# Substitutions in a minibinder against a Dulem virus 169 nonstructural protein

The starting design was a 71-residue minibinder, modelled against a helix and neighbouring strands of a nonstructural protein from Dulem virus 169. All structures and binding effects described here were computed, and none was measured.

Target sequence (possibly one domain of the protein): MKKFLYVSFDSCAGMYSFFGEFVNDAVATRHFNSLVKDTPVPSDFCLYRTGSYLTETGVIDAEHDVVFICRGEKVM

Starting binder: SKIKELLDIQNDDPIENKEDQKFLAQNLIKNVKGGEYKELSKKVQDFIKDEMGLSEEELVKELEKYIKELS

Predicted starting complex, target first:
């Protein structure tokens, strides 16, 4: 079974933080949207995928570059 | 379909759940309309350009069509 690893980028801080492990981009994005909606400026945050691993081996396959998934929902 | 292939490429794994496919298609539309096309991976951008032959505007229309077909 393959699981994916995600980081969030805070553009104000200029930093990536480990966000979590999820089965696919859709699940990760739903969780990300739920969290950023409670921040003053959700669009300061972006979600990226940073790698994956196999549950059978525990071996991590890191992305050479983080893969853009989405930006936090913009203020209307 | 080519849209399904695109979603699988973006996700780096096949997506069997139709609700997840719909969600990812909607998310991709949001990324493109929000001016984030260039942030998509080179692999994804190349597939859109080389295999699908679509502009950003055409891509959004095809994604909207795909979502409607899933409904």
């Amino acid at each position: 079974m393959k699981k994916f690893l995600y980081v969030s980028f805070d553009s104000c801080a200029g930093m990536y933080s480990f966000f979590g492990e999820f089965v696919n981009d859709a699940v990760a994005t739903r969780h990300f949207n739920s969290l950023v909606k409670d921040t003053p400026v959700p669009s300061d945050f972006c979600l990226y995928r940073t790698g994956s691993y196999l549950t059978e081996t525990g071996v991590i396959d890191a992305e050479h570059d983080v893969v853009f998934i989405c930006r936090g929902e913009k203020v209307m | 379909s080519k849209i399904k292939e695109l979603l699988d490429i973006q996700n780096d794994d096949p997506i069997e759940n139709k609700e997840d496919q719909k969600f990812l298609a909607q998310n991709l539309i949001k990324n493109v309309k929000g001016g984030e096309y260039k942030e998509l991976s080179k692999k994804v951008q190349d597939f859109i350009k080389d295999e699908m032959g679509l502009s950003e505007e055409e891509l959004v229309k095809e994604l909207e069509k795909y979502i409607k077909e899933l409904s």

The binder's second helix laid Asp20, Phe23 and Leu24 against the target helix around Ala26. Binder residues 10 to 13, where the first helix ran into a loop, met target Lys2, Phe4, Asp25 and Arg49. Binder Asn27 and Asn31 hydrogen-bonded to the backbone of target Ile69, and a later binder loop covered target Phe68 and Arg71 on the same strand.

Step 1. Binder glutamate 39, a loop residue resting on target Phe68, was changed to valine. Predicted affinity turned out lower than for the starting design, which stayed the current lead. Val39 still touched the ring, so the contacts did not explain the loss.

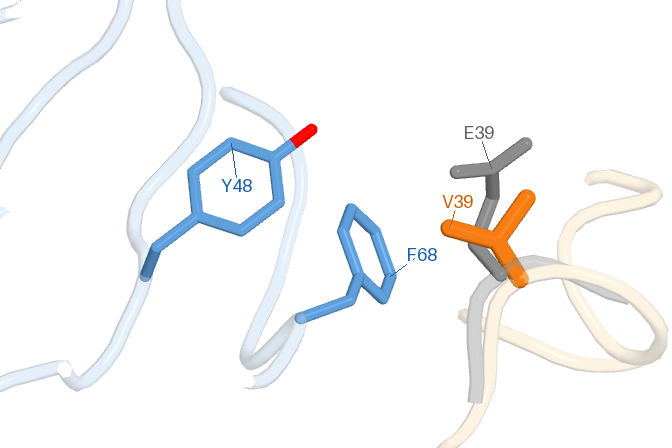
Glutamate 39 to valine near target Tyr48 and Phe68, with the old side chain gray, the new one orange and target residues blue. Here and below, any dashes link polar atoms that lie close in one sampled model; the text goes by what most predictions agree on, which may be fewer bonds.

Step 2. In the binder's first helix, glutamine 10 went to isoleucine and asparagine 11 to valine. The backbone of Gln10 had hydrogen-bonded to target Arg49, and Asn11 to the backbone of target Asp25. The modelled result was a large loss of binding. Ile10 kept its backbone bond, while Val11 only rested against Asp25. Both newcomers are beta-branched and may have suited the helix poorly, but their effects were not separated.

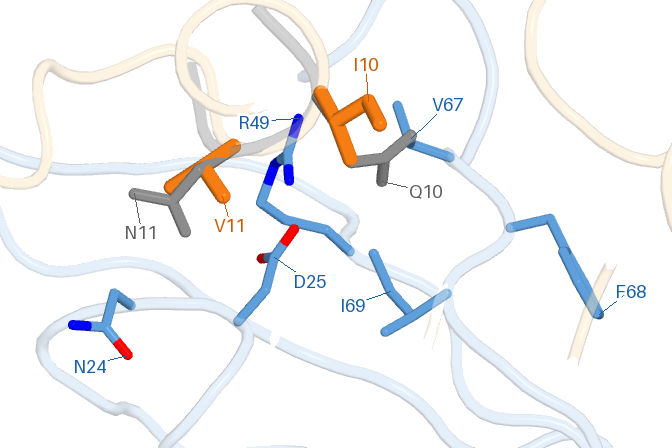
Glutamine 10 to isoleucine and asparagine 11 to valine, near target Asp25, Arg49 and Phe68.

Step 3. Glutamine 26, on the binder's second helix with no lasting target contact, became lysine. Computed affinity roughly matched the current lead's, and the substitution was not kept. Lysine found no partner either, which probably explained the indifference.

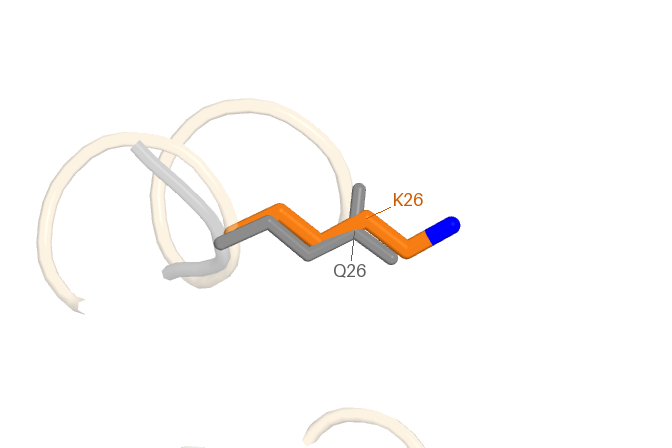
Glutamine 26 to lysine, with no target residue near enough to draw.

Step 4. Binder glutamate 36, a loop residue lying against target Phe68 and Arg71 and salt-bridged to the latter, became valine. Predicted affinity came out lower. Val36 touched only Phe68, suggesting that it was too short to reach the arginine.

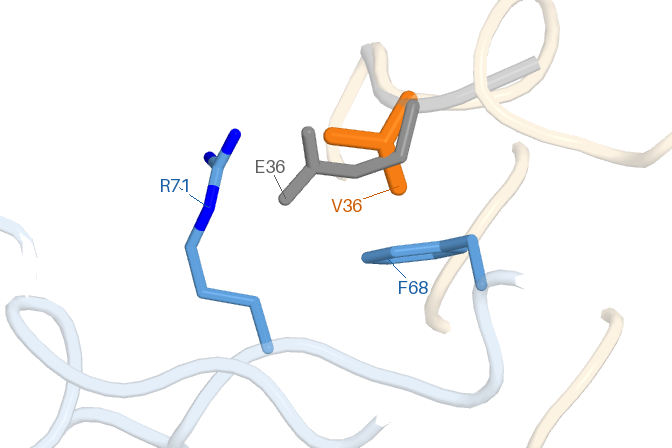
Glutamate 36 to valine, beside target Phe68 and Arg71.

Step 5. Binder asparagine 11, hydrogen-bonded to the backbone of target Asp25, became serine. The result was an improvement in predicted binding, and this variant became the current lead. Ser11 only grazed target Phe4, Asp25 and Arg49. No new bond accounted for the gain, though a small polar residue may have fitted more easily.

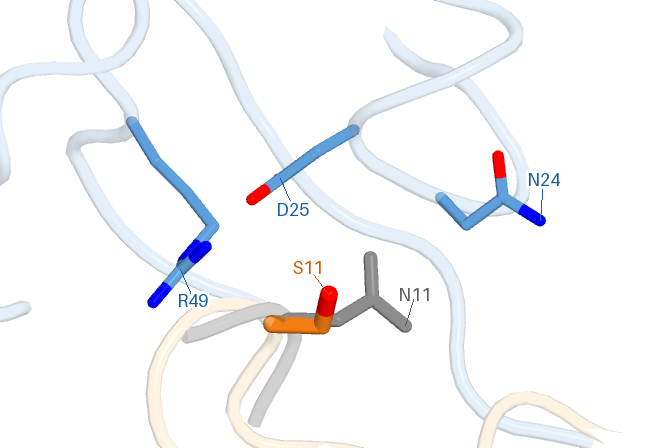
Asparagine 11 to serine, among target Asn24, Asp25 and Arg49.

Step 6. On the binder's second helix, leucine 24 went to asparagine and lysine 30 to tyrosine. Leu24 had sat against target Asp25 and Ala26, and Lys30 had paired with target Glu73. Computed affinity fell far below the current lead's. Asn24 hardly reached the target, Tyr30 held no contact, and binder Asn31 came away from target Phe68. Lost hydrophobic packing, the lost salt bridge or both could have been responsible.

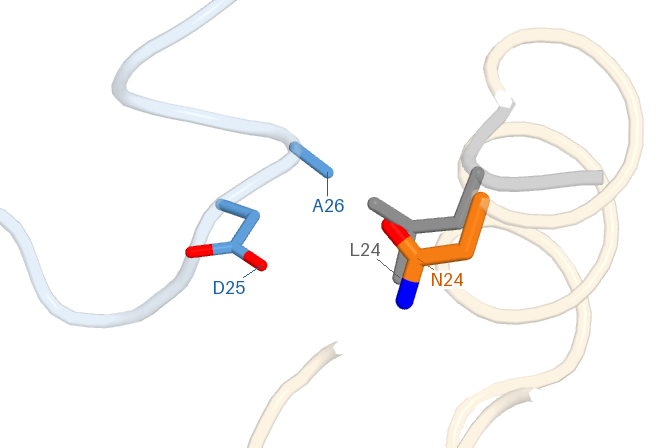
Leucine 24 to asparagine, beside target Asp25 and Ala26.

Step 7. Binder glutamate 36, spanning target Phe68 and Arg71, became methionine. Predicted affinity turned out essentially unchanged, and glutamate stayed. Met36 lay against both residues without a salt bridge, implying that reach mattered more than negative charge.

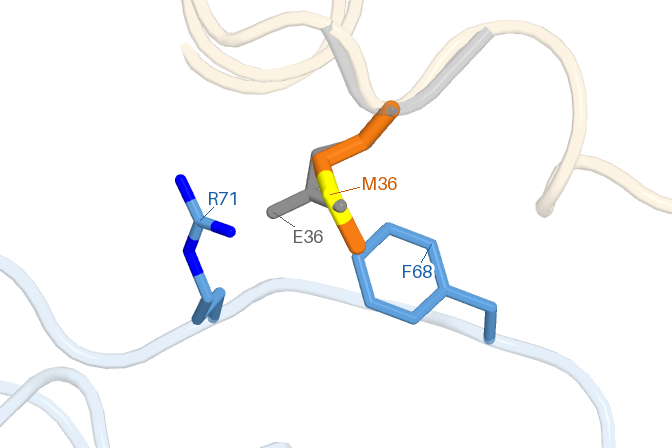
Glutamate 36 to methionine, beside target Phe68 and Arg71.

Step 8. Binder asparagine 31, which touched target Phe68 and hydrogen-bonded to the backbone of target Ile69, became aspartate. The modelled result was a severe loss of binding. Asp31 still touched Phe68, but both it and binder Asn27 lacked the bond to Ile69. Aspartate has no amide to donate a hydrogen bond, and its charge was probably unwelcome beside a backbone carbonyl.

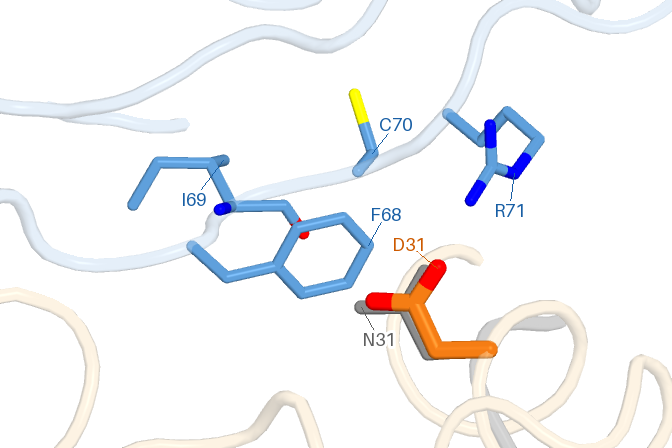
Asparagine 31 to aspartate, along target Phe68, Ile69, Cys70 and Arg71.

Step 9. Binder glutamine 10 went to proline and glutamate 36 to aspartate. In the current lead, Gln10 bonded to target Arg49 and the backbone of target Phe68, while Glu36 met target Phe68 and Arg71. Computed affinity decreased sharply. Pro10 lost the Phe68 bond, and nearby binder Asp12 and Asp13 lost contacts too. Asp36 kept the salt bridge to Arg71 but not the packing against it. Proline may have distorted the helix end, though the shorter acid could also have contributed.

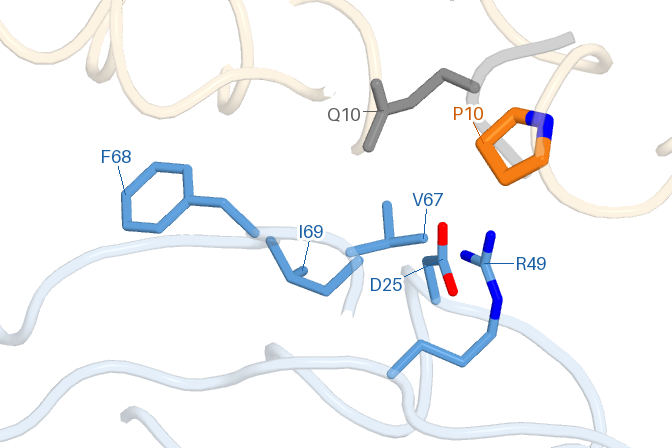
Glutamine 10 to proline, near target Arg49, Val67 and Phe68.

Step 10. In the binder's first loop, aspartate 13, which lay on target Phe4, went to threonine, and asparagine 17, which had no stable contact, went to aspartate. Predicted affinity came out higher, and both substitutions joined the current lead. Thr13 stayed on Phe4 and Asp17 remained free. Binder Ile15 and Lys30 gained packing against target Asn24 and Glu73 respectively, while binder Asp12 lost a backbone bond to target Lys2. Threonine may have suited the aromatic ring better than a carboxylate, but neither substitution was tested alone.

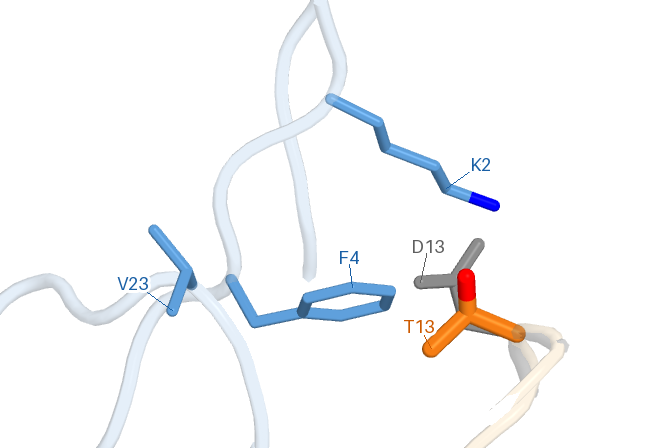
Aspartate 13 to threonine, near target Lys2, Phe4 and Val23.

Step 11. Binder glutamate 36, the partner of target Phe68 and Arg71, became arginine. The result was a loss of predicted binding. Arg36 reached both residues but put a positive charge beside Arg71, so repulsion was the likely cause. Binder Lys30 also parted from target Glu73, and binder Gln10 lost its bond to Phe68.

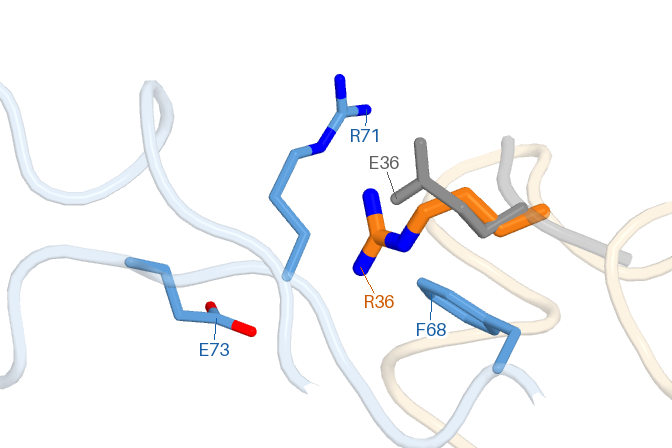
Glutamate 36 to arginine, near target Phe68, Arg71 and Glu73.

Step 12. Binder serine 11, lightly touching target Phe4, Asp25 and Arg49, went to valine, and binder asparagine 31, engaged with target Phe68 and Ile69, went to proline. Computed affinity dropped far below the current lead's. The variant could not be placed reliably on the target. Proline would remove the amide and probably disturb the second helix, though valine may have shared the blame.

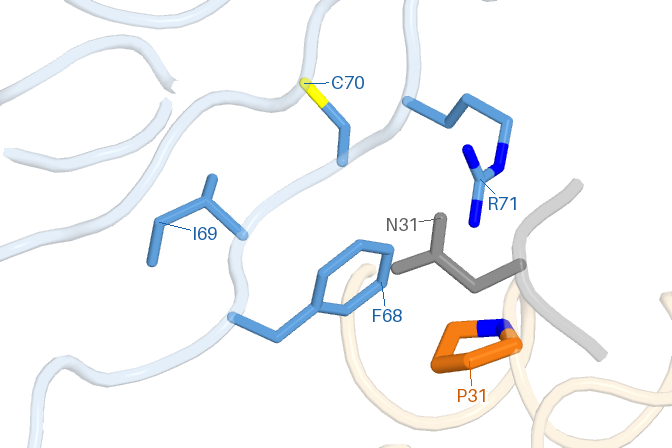
Asparagine 31 to proline, along target Phe68 to Arg71.

Step 13. Binder aspartate 20 went to phenylalanine and asparagine 31 to tyrosine. Asp20 had hydrogen-bonded to target Asn24, touched target Ala26 and salt-bridged to target Arg30, while Asn31 held target Phe68 and Ile69. Predicted affinity turned out much lower. No dependable binding arrangement emerged, plausibly because bulky rings had replaced two compact polar anchors.

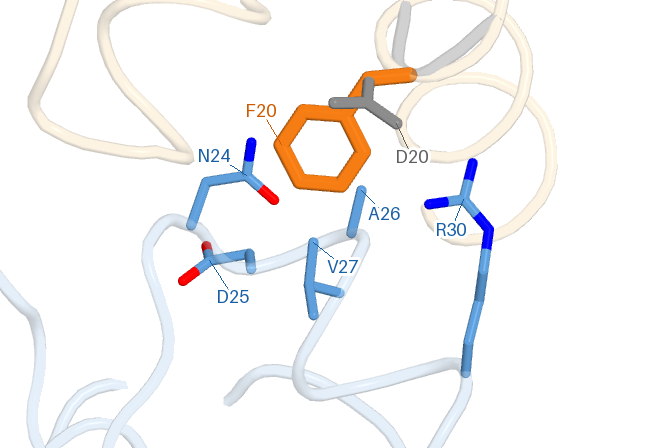
Aspartate 20 to phenylalanine, overlaid on the earlier design's pose near target Asn24, Ala26 and Arg30.

Step 14. Binder glutamate 36, still against target Phe68 and Arg71, was changed to methionine in the newer lead. The modelled result was no appreciable change in binding, and glutamate was retained. Met36 again covered both residues, consistent with packing being enough. The backbone of binder Gly34 gained a bond to Arg71, while binder Lys30 lost its packing against target Glu73.

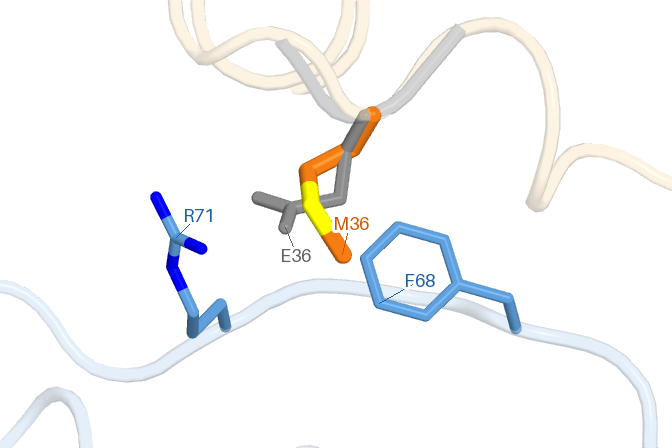
Glutamate 36 to methionine, with target Phe68 and Arg71.

Step 15. The same binder glutamate 36, lying across target Phe68 and Arg71, became glycine. Computed affinity decreased relative to the current lead. Gly36 scarcely met Phe68 and missed Arg71, again suggesting a need for a long side chain.

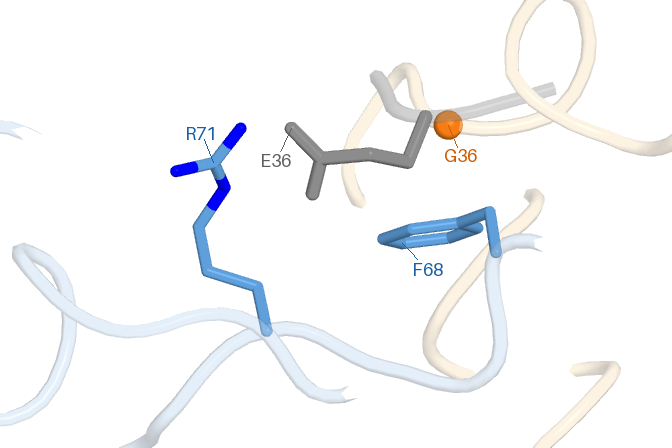
Glutamate 36 to glycine, beside target Phe68 and Arg71.

Step 16. Binder aspartate 12, a loop residue salt-bridged to target Lys2 but close to the like charge of target Glu63, became lysine. Predicted affinity came out far lower. Lys12 paired with Glu63 instead, while binder Gln10 lost its bond to target Phe68 and binder Lys30 its packing against target Glu73. The Lys2 pairing appeared to be worth more than its replacement.

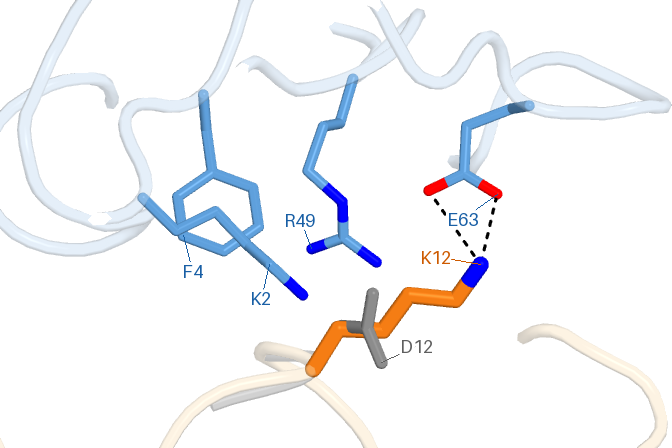
Aspartate 12 to lysine, among target Lys2, Phe4, Arg49 and Glu63.

Step 17. Asparagine 27, on the binder's second helix and hydrogen-bonded to the backbone of target Ile69, became valine. The result was better predicted binding, and the variant became the current lead. Val27 only brushed target Thr29, Ile69 and Cys70, so the contacts offered little explanation. A small nonpolar group may have been cheaper to shield from water there than an amide.

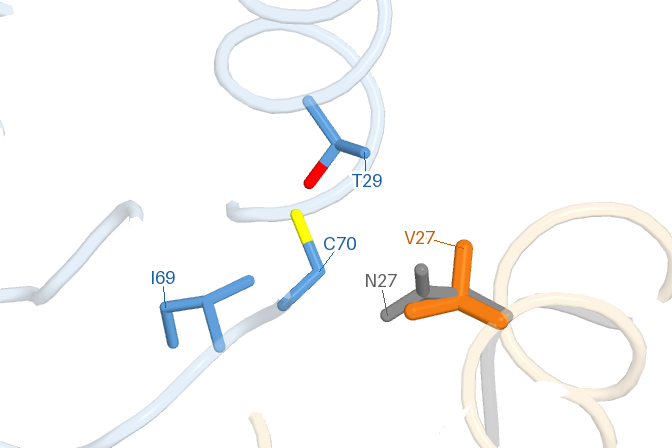
Asparagine 27 to valine, near target Thr29, Ile69 and Cys70.

Step 18. Binder isoleucine 15, a loop residue resting on target Asn24, went to threonine, and binder glutamate 36, on target Phe68 and Arg71, went to arginine. Computed affinity fell steeply. The complex was too uncertain to give contacts. Arginine had already been unfavorable alone, and trimming Ile15 may have added to the cost.

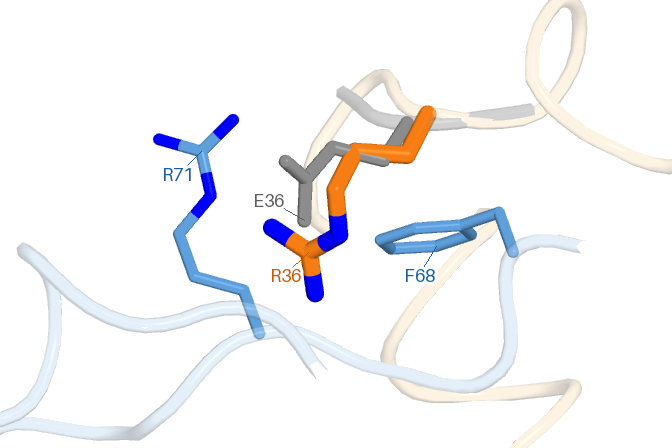
Glutamate 36 to arginine, beside target Phe68 and Arg71.

Step 19. Binder leucine 24, against target Asp25 and Ala26, went to glutamate, and binder leucine 40, a loop residue just reaching target Phe68, went to tyrosine. Predicted affinity turned out much lower. No trustworthy placement was found. Glutamate beside Asp25 might have been repelled, although an effect of the tyrosine could not be excluded.

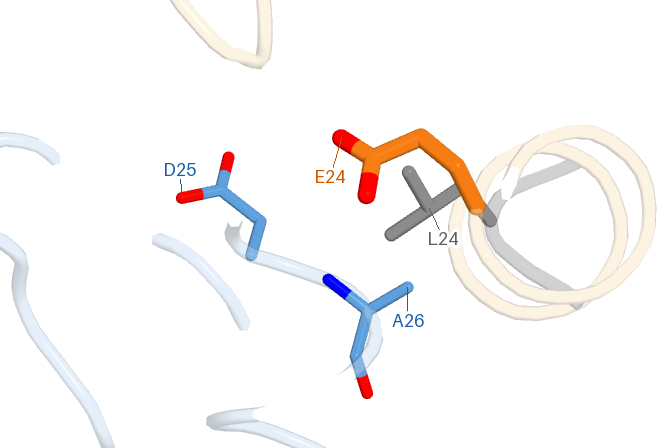
Leucine 24 to glutamate, beside target Asp25 and Ala26.

The best design overall came from step 17, with predicted binding far better than at the start and a confidently modelled interface. It carried asparagine 11 to serine, aspartate 13 to threonine, asparagine 17 to aspartate and asparagine 27 to valine.

Final binder: SKIKELLDIQSDTPIEDKEDQKFLAQVLIKNVKGGEYKELSKKVQDFIKDEMGLSEEELVKELEKYIKELS

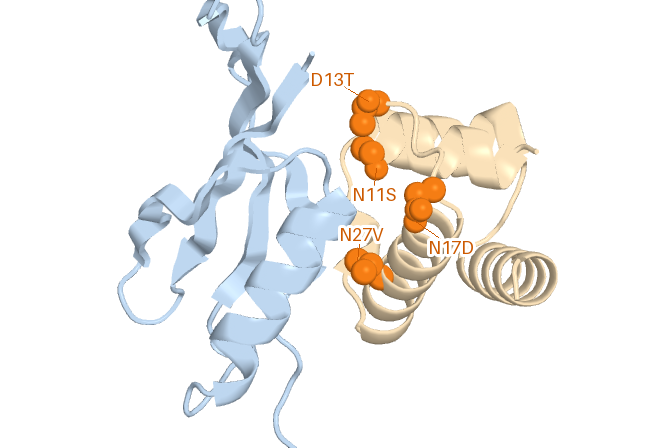
The final complex, with the target pale blue, the binder pale orange and side chains that differ from the start as orange spheres.

Along the target strand, the predictions favored an amide at binder position 31 to bond with the backbone of target Ile69. They also favored a long side chain without positive charge at binder 36, glutamate or methionine, to span target Phe68 and Arg71, and glutamate over valine at binder 39. Against the target helix, the best design kept acidic Asp20 and hydrophobic Phe23 and Leu24, with Ile15 nearby, though Phe23 was never varied and the others, like binder Gln10, changed only in pairs.

Elsewhere on the binder, the predictions preferred an acid at 12 facing target Lys2, serine at 11, valine at 27, and Thr13 together with Asp17. They disfavored positive charge at 12 or 36, short side chains at 36 and aspartate at 31, along with paired substitutions that put proline in a helix, polar residues at 24 or aromatic rings at 20 and 31.